# Fitting a helical minibinder to guanylate kinase

Guanylate kinase handles phosphate-bearing nucleotides, and the site considered here posed a mixed chemical problem: arginines, lysines and carboxylates lay among aromatic and aliphatic side chains. Covering such a surface displaces water, which favors the burial of nonpolar groups but is costly for any charge left without a partner.

The target sequence: MVGRPIVVSGPSGTGKSTLLKRLMGEYPDKFGFSISNTTRAPRQGEKDGVDYYFTSVEMFKKMIEKNEFIEWAQFSGNYYGTSIAAVKHVADVLKRTCILDIDMQGVKSVKQTDLNARFLFLSPPSIAELRKRLEGRGTETPESLEKRIAAATAEMEYAKTGAHDKIIVNDDLEKAYKEFKQFIFSEEV

The starting binder, a helical protein of 92 residues: QNAAYARFRAHRFFFRYANSLAERDDGDDIASRFAEAAASNSDREIVKLLVRSASPDLIEELRDMSEDELDALLRIFADSAREYLRRLRRSQ

Predicted starting complex, target first:
């Protein structure tokens, strides 16, 4: 059975991509990702519905007006976006559980939709541990380090409001992955 | 499935960067520099622009990207910038 979309969020450096890649390796046919809309012209070899949903500017703007995007951006005169329909397509047509690896603003956006997503937050053990890790790299100025910590603090404060269905603290990869799988597959019981 | 995740992750970076650029006073100047980098087919110049202009958390994400993810990202920037440059030249 195809599950509800799963939104995974959390500060950078908490191991989200590691857990997701491991999950996809263990279950190669269970999960999928949405394809973006764009208003740029297709390049040679690109196929609609595979590389992008190639969308006219007129239609893209209508979709914005109708709140049909989870998020969108403009760059170099072209629009790009993640549509609600593209997320639904993963379940309805591809028959896979859609994964959305997104930030705090993306979480807020998905909550405004009819996607009925499930929300997981992956947390470092503490802000102190995150700071220690970043300082140990020696690549940050004091100013950039404090900006990184402030951003992570804001995400963790948002998680404390109960915005997510599950919070997993990644202090041990094997333990975190076990909790991750338990959350993802809990609705199949 | 790894290729699909690489494209998705690249687009997530692209959205975050593009939105941060839209809030900057120098955003149009930076976008023009991407067009120039695309015109010269220089991945090195695209990376240089990203490193000089992205927030620290986005730079950290670049460091965590695989070669396939980075290749996907650079293609997104180059293709978008090339289309923009072409339009500018026709309007001039």
């Amino acid at each position: 059975m195809v599950g509800r979309p799963i939104v995974v969020s959390g500060p950078s450096g908490t191991g989200k991509s590691t857990l997701l890649k491991r999950l996809m390796g263990e279950y190669p046919d269970k999960f999928g990702f949405s394809i973006s809309n764009t208003t740029r012209a297709p390049r040679q070899g690109e196929k609609d519905g595979v590389d992008y949903y190639f969308t006219s500017v007129e239609m893209f703007k209508k979709m914005i007006e109708k709140n049909e995007f989870i998020e969108w951006a403009q760059f170099s005169g072209n629009y790009y976006g993640t549509s609600i329909a593209a997320v639904k397509h993963v379940a309805d047509v591809l028959k896979r559980t859609c994964i959305l690896d997104i930030d705090m603003q993306g979480v807020k956006s998905v909550k405004q939709t009819d996607l009925n997503a499930r929300f997981l937050f992956l947390s470092p053990p503490s802000i102190a541990e995150l700071r220690k890790r970043l300082e140990g790299r020696g690549t940050e100025t004091p100013e950039s380090l404090e900006k990184r910590i402030a951003a992570a603090t804001a995400e963790m404060e948002y998680a404390k409001t109960g915005a997510h269905d599950k919070i997993i603290v990644n202090d041990d990869l094997e333990k975190a992955y076990k909790e991750f799988k338990q959350f993802i597959f809990s609705e199949e019981v | 499935q790894n290729a699909a995740y690489a494209r998705f992750r690249a687009h997530r970076f692209f959205f975050r960067y593009a939105n941060s650029l839209a809030e900057r006073d120098d955003g149009d100047d930076i976008a023009s520099r991407f067009a120039e980098a695309a015109a010269s087919n220089s991945d090195r110049e695209i990376v240089k622009l990203l490193v000089r202009s992205a927030s620290p958390d986005l730079i950290e994400e670049l460091r965590d990207m695989s070669e396939d993810e980075l290749d996907a990202l650079l293609r997104i920037f180059a293709d978008s910038a090339r289309e923009y440059l072409r339009r500018l030249r026709r309007s001039q």

All structures and outcomes described here were predicted by a model, and none was measured. Each mutant was built on the best design so far, called the parent, and compared with it. Replacements always refer to the binder.

## Y5A

Following Y5A, the target was predicted to be bound far less well than by the parent. In the binder's first helix, Y5 had rested against target L20, K21, M24 and F33 and hydrogen-bonded to target D101. Alanine reached only F33. A methyl group presumably left most of this largely nonpolar patch uncovered, and new polar contacts elsewhere did not compensate.

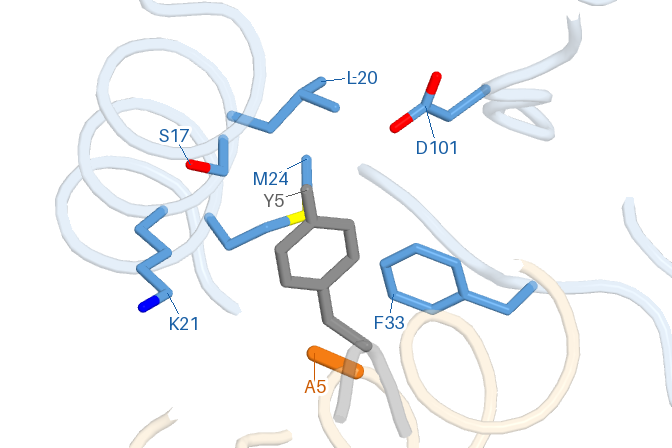
Y5A near target L20, K21, M24, F33 and D101, with the old side chain gray, the new one orange and target residues blue. Only one of the repeated predictions is pictured each time, with dashes for its possible hydrogen bonds; the text goes by what most predictions agree on, which may be fewer bonds.

## N2H and D57E

With the binder carrying N2H and D57E, its predicted affinity rose. Position 2, in the first helix, had no persistent contact before or after. In the fourth helix, D57 had only grazed target S12 and R148, whereas the longer glutamate lay against R148. Binder Q1 also gained contacts with target M24, Y27 and P28. Neither replacement was tested alone, so neither could be credited. This mutant became the parent.

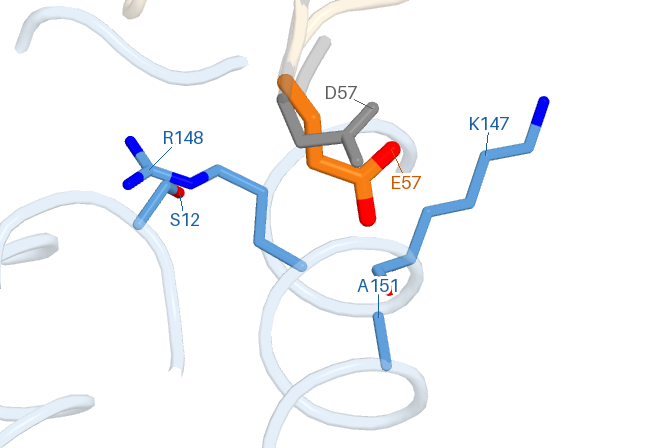
D57E with target S12, K147, R148 and A151.

## D79W

The D79W mutant's modelled binding fell far short of the parent's. D79, in the fifth helix, had formed salt bridges with target R40 and R43. Tryptophan still touched both arginines but offered no countercharge, suggesting that ion pairing mattered more here than covering surface.

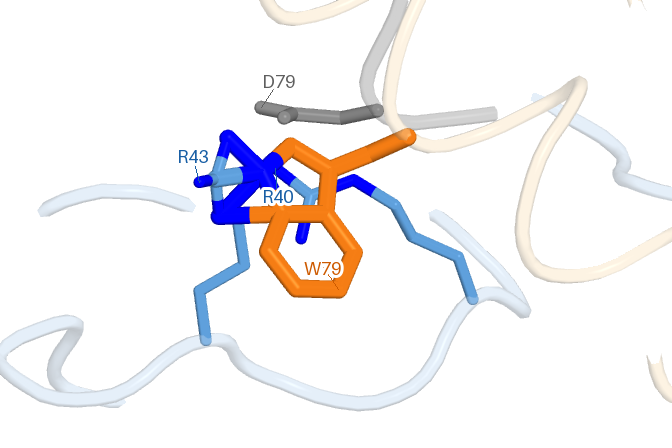
D79W with target R40 and R43.

## E60N and R87F

In essence, E60N with R87F left predicted binding where it was. In the fourth helix, E60 had sat near the like charge of target E140, while neutral asparagine hydrogen-bonded to E140 and target S144. In the fifth, phenylalanine gave up R87's hydrogen bond to the backbone of target G77. Gains and losses may have cancelled, and the parent was kept.

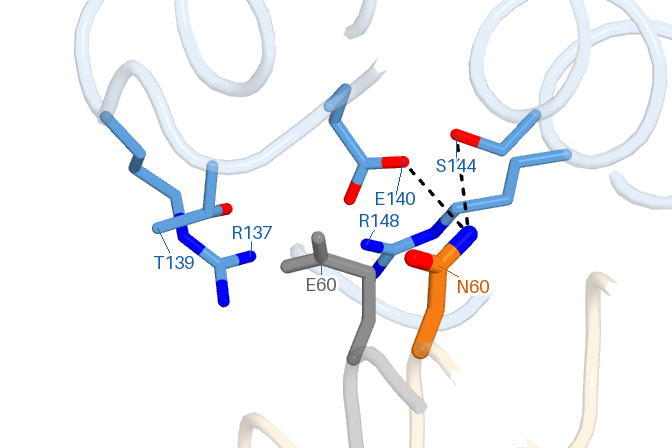
E60N with target R137, E140, S144 and R148.

## D79R

After D79R, the target was expected to be held less well than by the parent. Arginine lost the salt bridges to target R40 and R43, though it stayed against R43 and paired with target E46, whose charge had opposed the aspartate. That new pair may explain why the penalty was milder than with tryptophan. Both results pointed to an acid at this position.

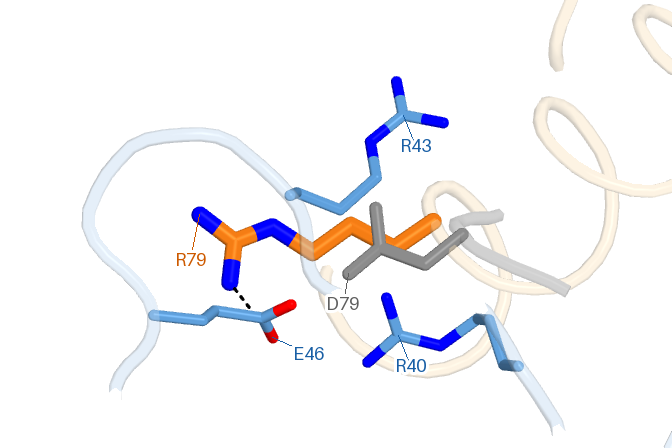
D79R with target R40, R43 and E46.

## R7N and E61D

When the binder carried R7N and E61D, its computed affinity held roughly steady. In the first helix, R7's hydrogen bond to the backbone of target D51 disappeared. In the fourth, D61 made one to target S12, which E61 had only brushed. Trading one polar contact for another brought no evident advantage, and the parent stood.

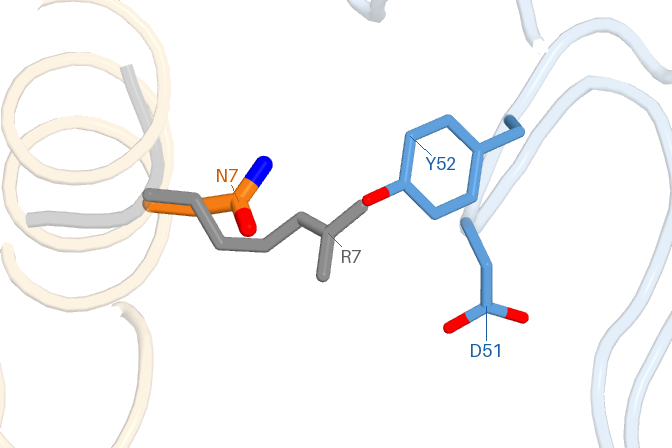
R7N with target D51 and Y52.

## E61D and A81M

The mutant combining E61D and A81M roughly matched the parent in predicted binding. This time D61 merely brushed target S12, so its earlier hydrogen bond looked unreliable. In the fifth helix, A81 had scarcely reached target S76, whereas methionine lay against both S76 and F75. The added contact did not earn the pair a place.

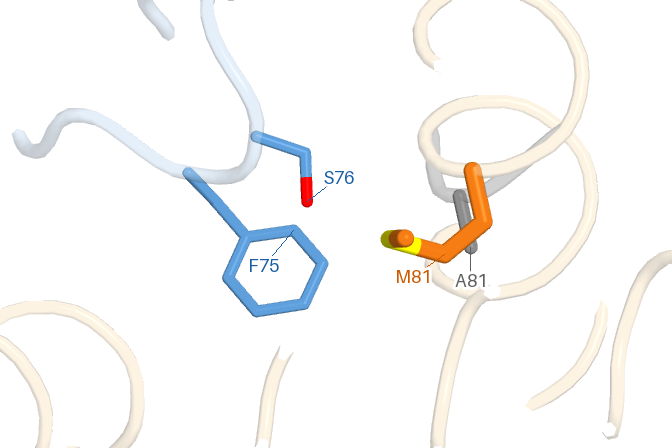
A81M with target F75 and S76.

## F14W and F15R

Put simply, F14W with F15R drove predicted binding sharply downward. In the parent's first helix, F14 had leaned on target F75 and Y80, and F15 on target E71, A73, Y80 and G81. The mutant could not be placed with confidence, so its contacts were unknown. A bulkier ring or a buried charge could each have disrupted the fit.

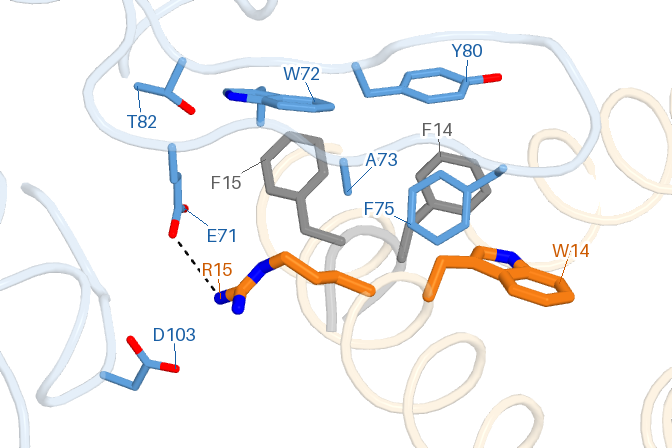
F14W and F15R with target E71, W72, A73, F75 and Y80.

## R9V

Following R9V, modelled binding was weaker than the parent's. R9, in the first helix, had sat near the like charge of target K21, and valine made no lasting contact. Relieving repulsion might have been expected to help, so the local contacts did not explain the result. Binder Q1 did lose contacts with target M24 and Y27, and valine's poor helix propensity may have contributed.

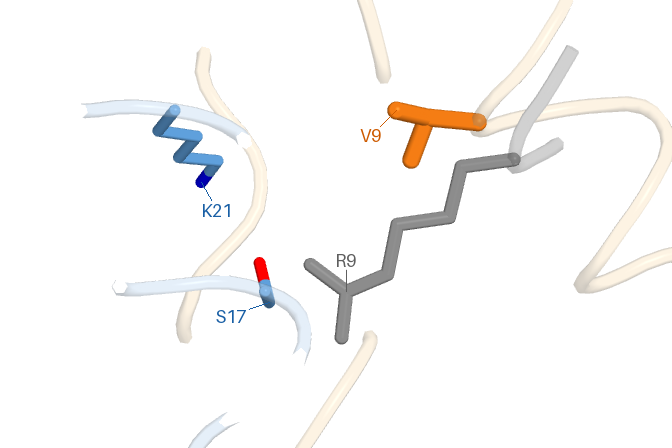
R9V with target S17 and K21.

## A81D

With A81D in the binder, expected affinity stayed about level. Aspartate hydrogen-bonded to target S76, which alanine had hardly touched. The bond perhaps only repaid the cost of displacing water. Position 81 had now tolerated both a nonpolar and an acidic replacement, and alanine was retained.

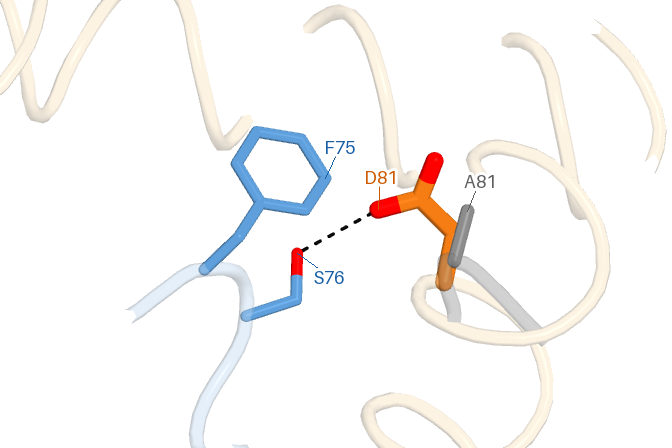
A81D with target F75 and S76.

## Y84A

The Y84A mutant outperformed the parent in predicted binding. Position 84, in the fifth helix, touched target S76 with either side chain, and no new contact accounted for the gain. The ring was evidently dispensable, and alanine may have steadied the helix or eased crowding. This mutant became the parent.

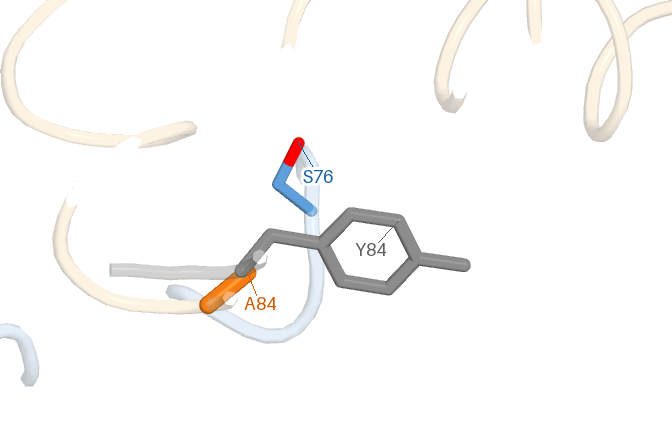
Y84A with target S76.

## F14I and E83L

Overall, F14I with E83L pushed computed binding far down. Isoleucine kept contact with target F75 but lost Y80, as did neighboring binder F15. In the fifth helix, E83 had touched target R40 and N78 and formed a salt bridge with R43, while leucine made no stable contact. Either the lost ring or the lost charge could have been responsible.

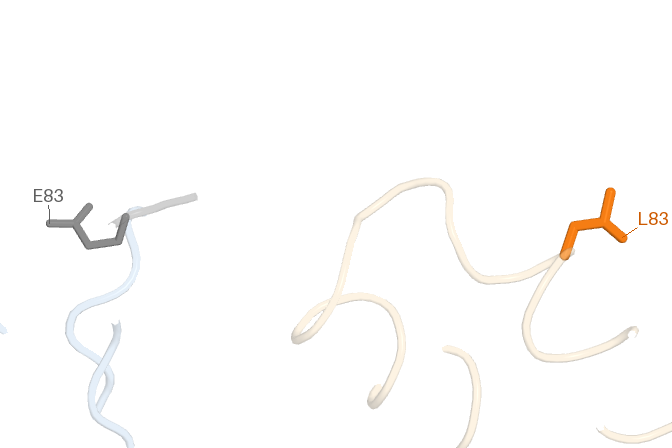
E83L, with the old binder laid onto the new pose and no target residue close enough to be drawn.

## F14H

After F14H, the target was predicted to be bound much more weakly than by the parent. Histidine still met target F75 and Y80, but hydrogen bonds from binder Y5, R7 and S80 were lost as others formed. Its smaller, more polar ring was probably a poor partner for two aromatics. This single replacement showed that position 14 was sensitive in its own right.

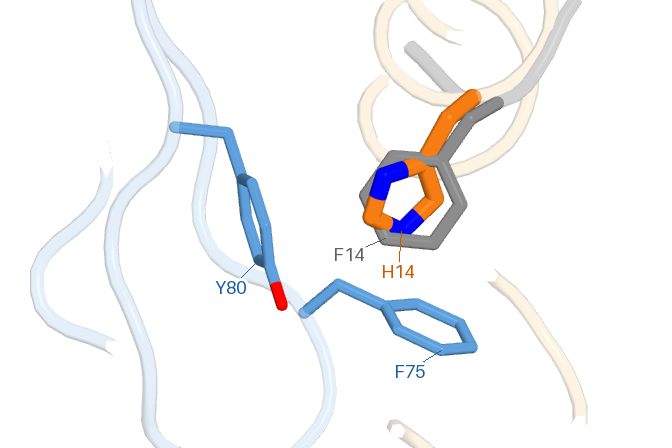
F14H with target F75 and Y80.

## F34Q

When the binder carried F34Q, its modelled affinity fell. F34, in the second helix, had pressed against target F75, which glutamine hardly reached. Binder L21 and S80 also lost contact with that ring. F34 thus appeared to support a nonpolar pocket assembled from several helices.

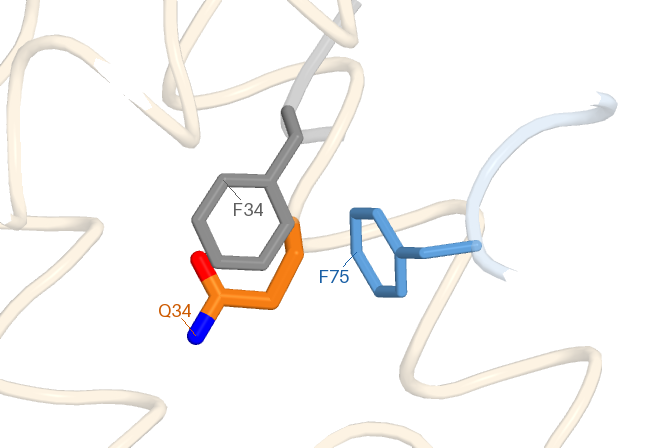
F34Q with target F75.

## F8Y and F15I

The mutant with F8Y and F15I surpassed the parent in predicted binding. In the first helix, Y8 preserved the contacts with target F33, L100 and D101 and added a hydrogen bond to the D101 backbone. I15 kept those with target E71, A73, Y80 and G81 and added W72. Each replacement thus extended an existing fit, although their contributions were not separated and binder S80 lost hydrogen bonds. Both were carried into the new parent.

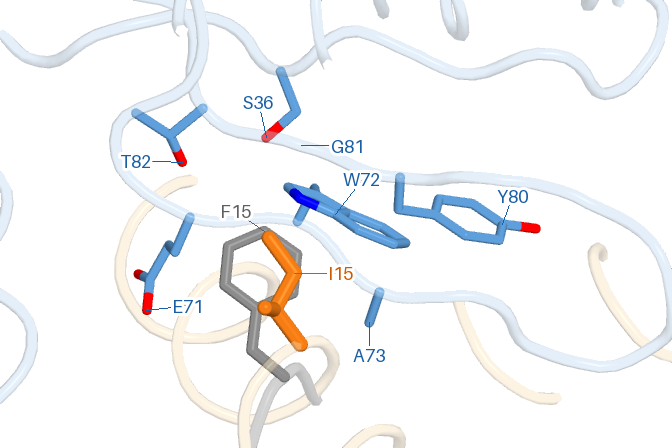
F15I with target E71, W72, A73, Y80 and G81.

## R9K and E83Y

On balance, R9K with E83Y moved expected binding neither way. K9 remained near target K21 and gained a hydrogen bond to target S17. Y83 lay against target R40, as glutamate had, and also reached N78. Unlike valine, lysine preserved a long, helix-friendly side chain at position 9, which may explain its tolerance. The parent was unchanged.

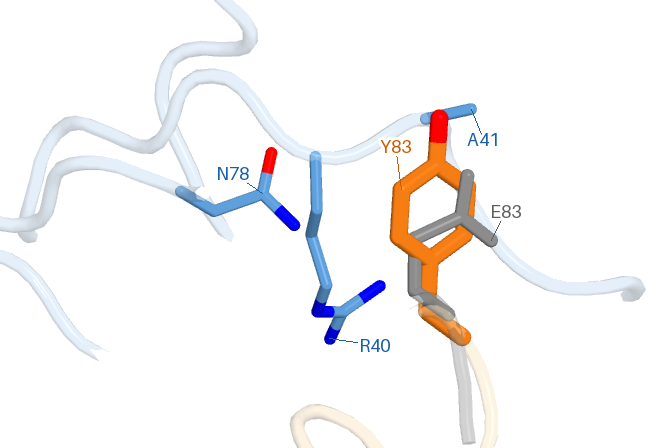
E83Y with target R40, A41 and N78.

## F34R and R87K

Following F34R and R87K, predicted binding was poorer than the parent's. R34 still touched target F75, but binder L21 lost that contact, as it had with F34Q. K87 hydrogen-bonded to target N78, which R87 had only skimmed. Given the glutamine result, a polar group in the F75 pocket was the likelier cause.

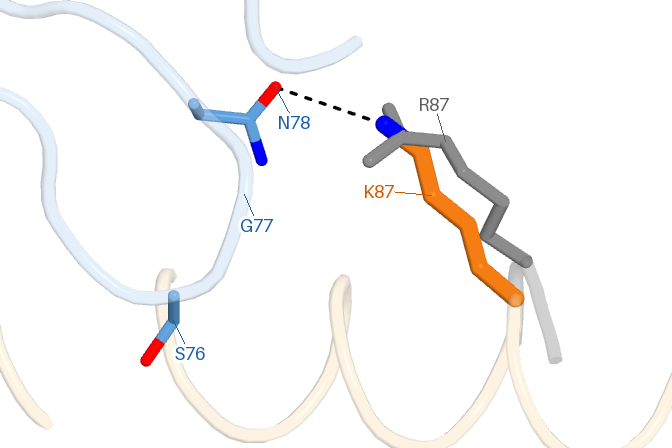
R87K with target S76, G77 and N78.

## R82S and R87K

With R82S and R87K in the binder, computed affinity was essentially unchanged. Serine, in the fifth helix, removed a positive charge near target R43 and scarcely touched it, while K87 made no persistent contact. The parent stayed. The tolerance of R87K here further implicated F34R in the preceding loss.

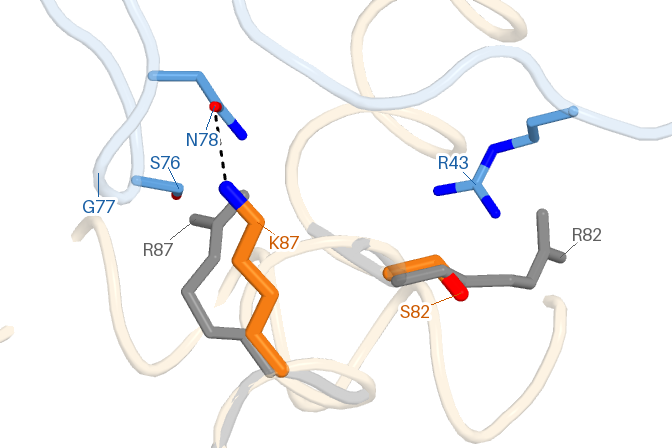
R82S and R87K with target R43, S76, G77 and N78.

## The design with N2H, F8Y, F15I, D57E and Y84A

The best design carried these replacements and was predicted to bind far better than the starting one, with a confidently modelled interface.

Its sequence: QHAAYARYRAHRFFIRYANSLAERDDGDDIASRFAEAAASNSDREIVKLLVRSASPELIEELRDMSEDELDALLRIFADSAREALRRLRRSQ

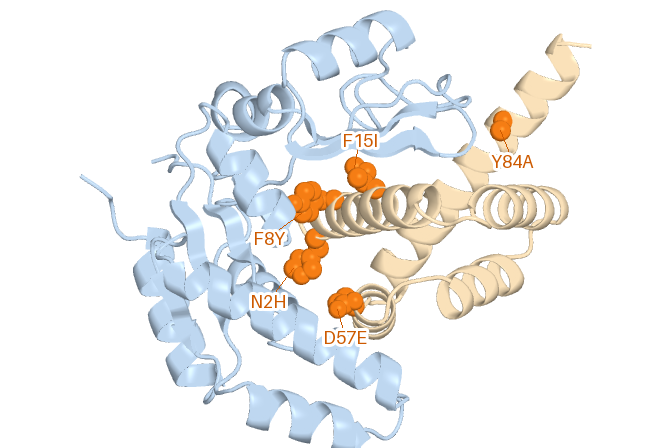
The final complex, with the target pale blue, the binder pale orange and side chains that differ from the start as orange spheres.

The predictions favored a first helix rich in large, mostly nonpolar side chains: tyrosine at binder position 5 over target L20, K21, M24 and F33, and phenylalanine at 14 against target F75 and Y80. Tyrosine at 8, reaching the target D101 backbone, and isoleucine at 15, beside target A73 and Y80, were favored as a pair. Phenylalanine at 34 helped enclose target F75, along with binder A18, L21 and F77.

Among polar positions, the models preferred an acid at binder 79, facing target R43, and a long side chain such as arginine or lysine at 9. Alanine was preferred to tyrosine at 84. Binder positions 7, 60, 61, 81, 82 and 87 tolerated the changes tried, and extra hydrogen bonds there brought no clear predicted gain.

The predictions argued against shrinking binder Y5, putting valine at 9, placing polar side chains at 14 or 34, and removing or reversing the charge at 79.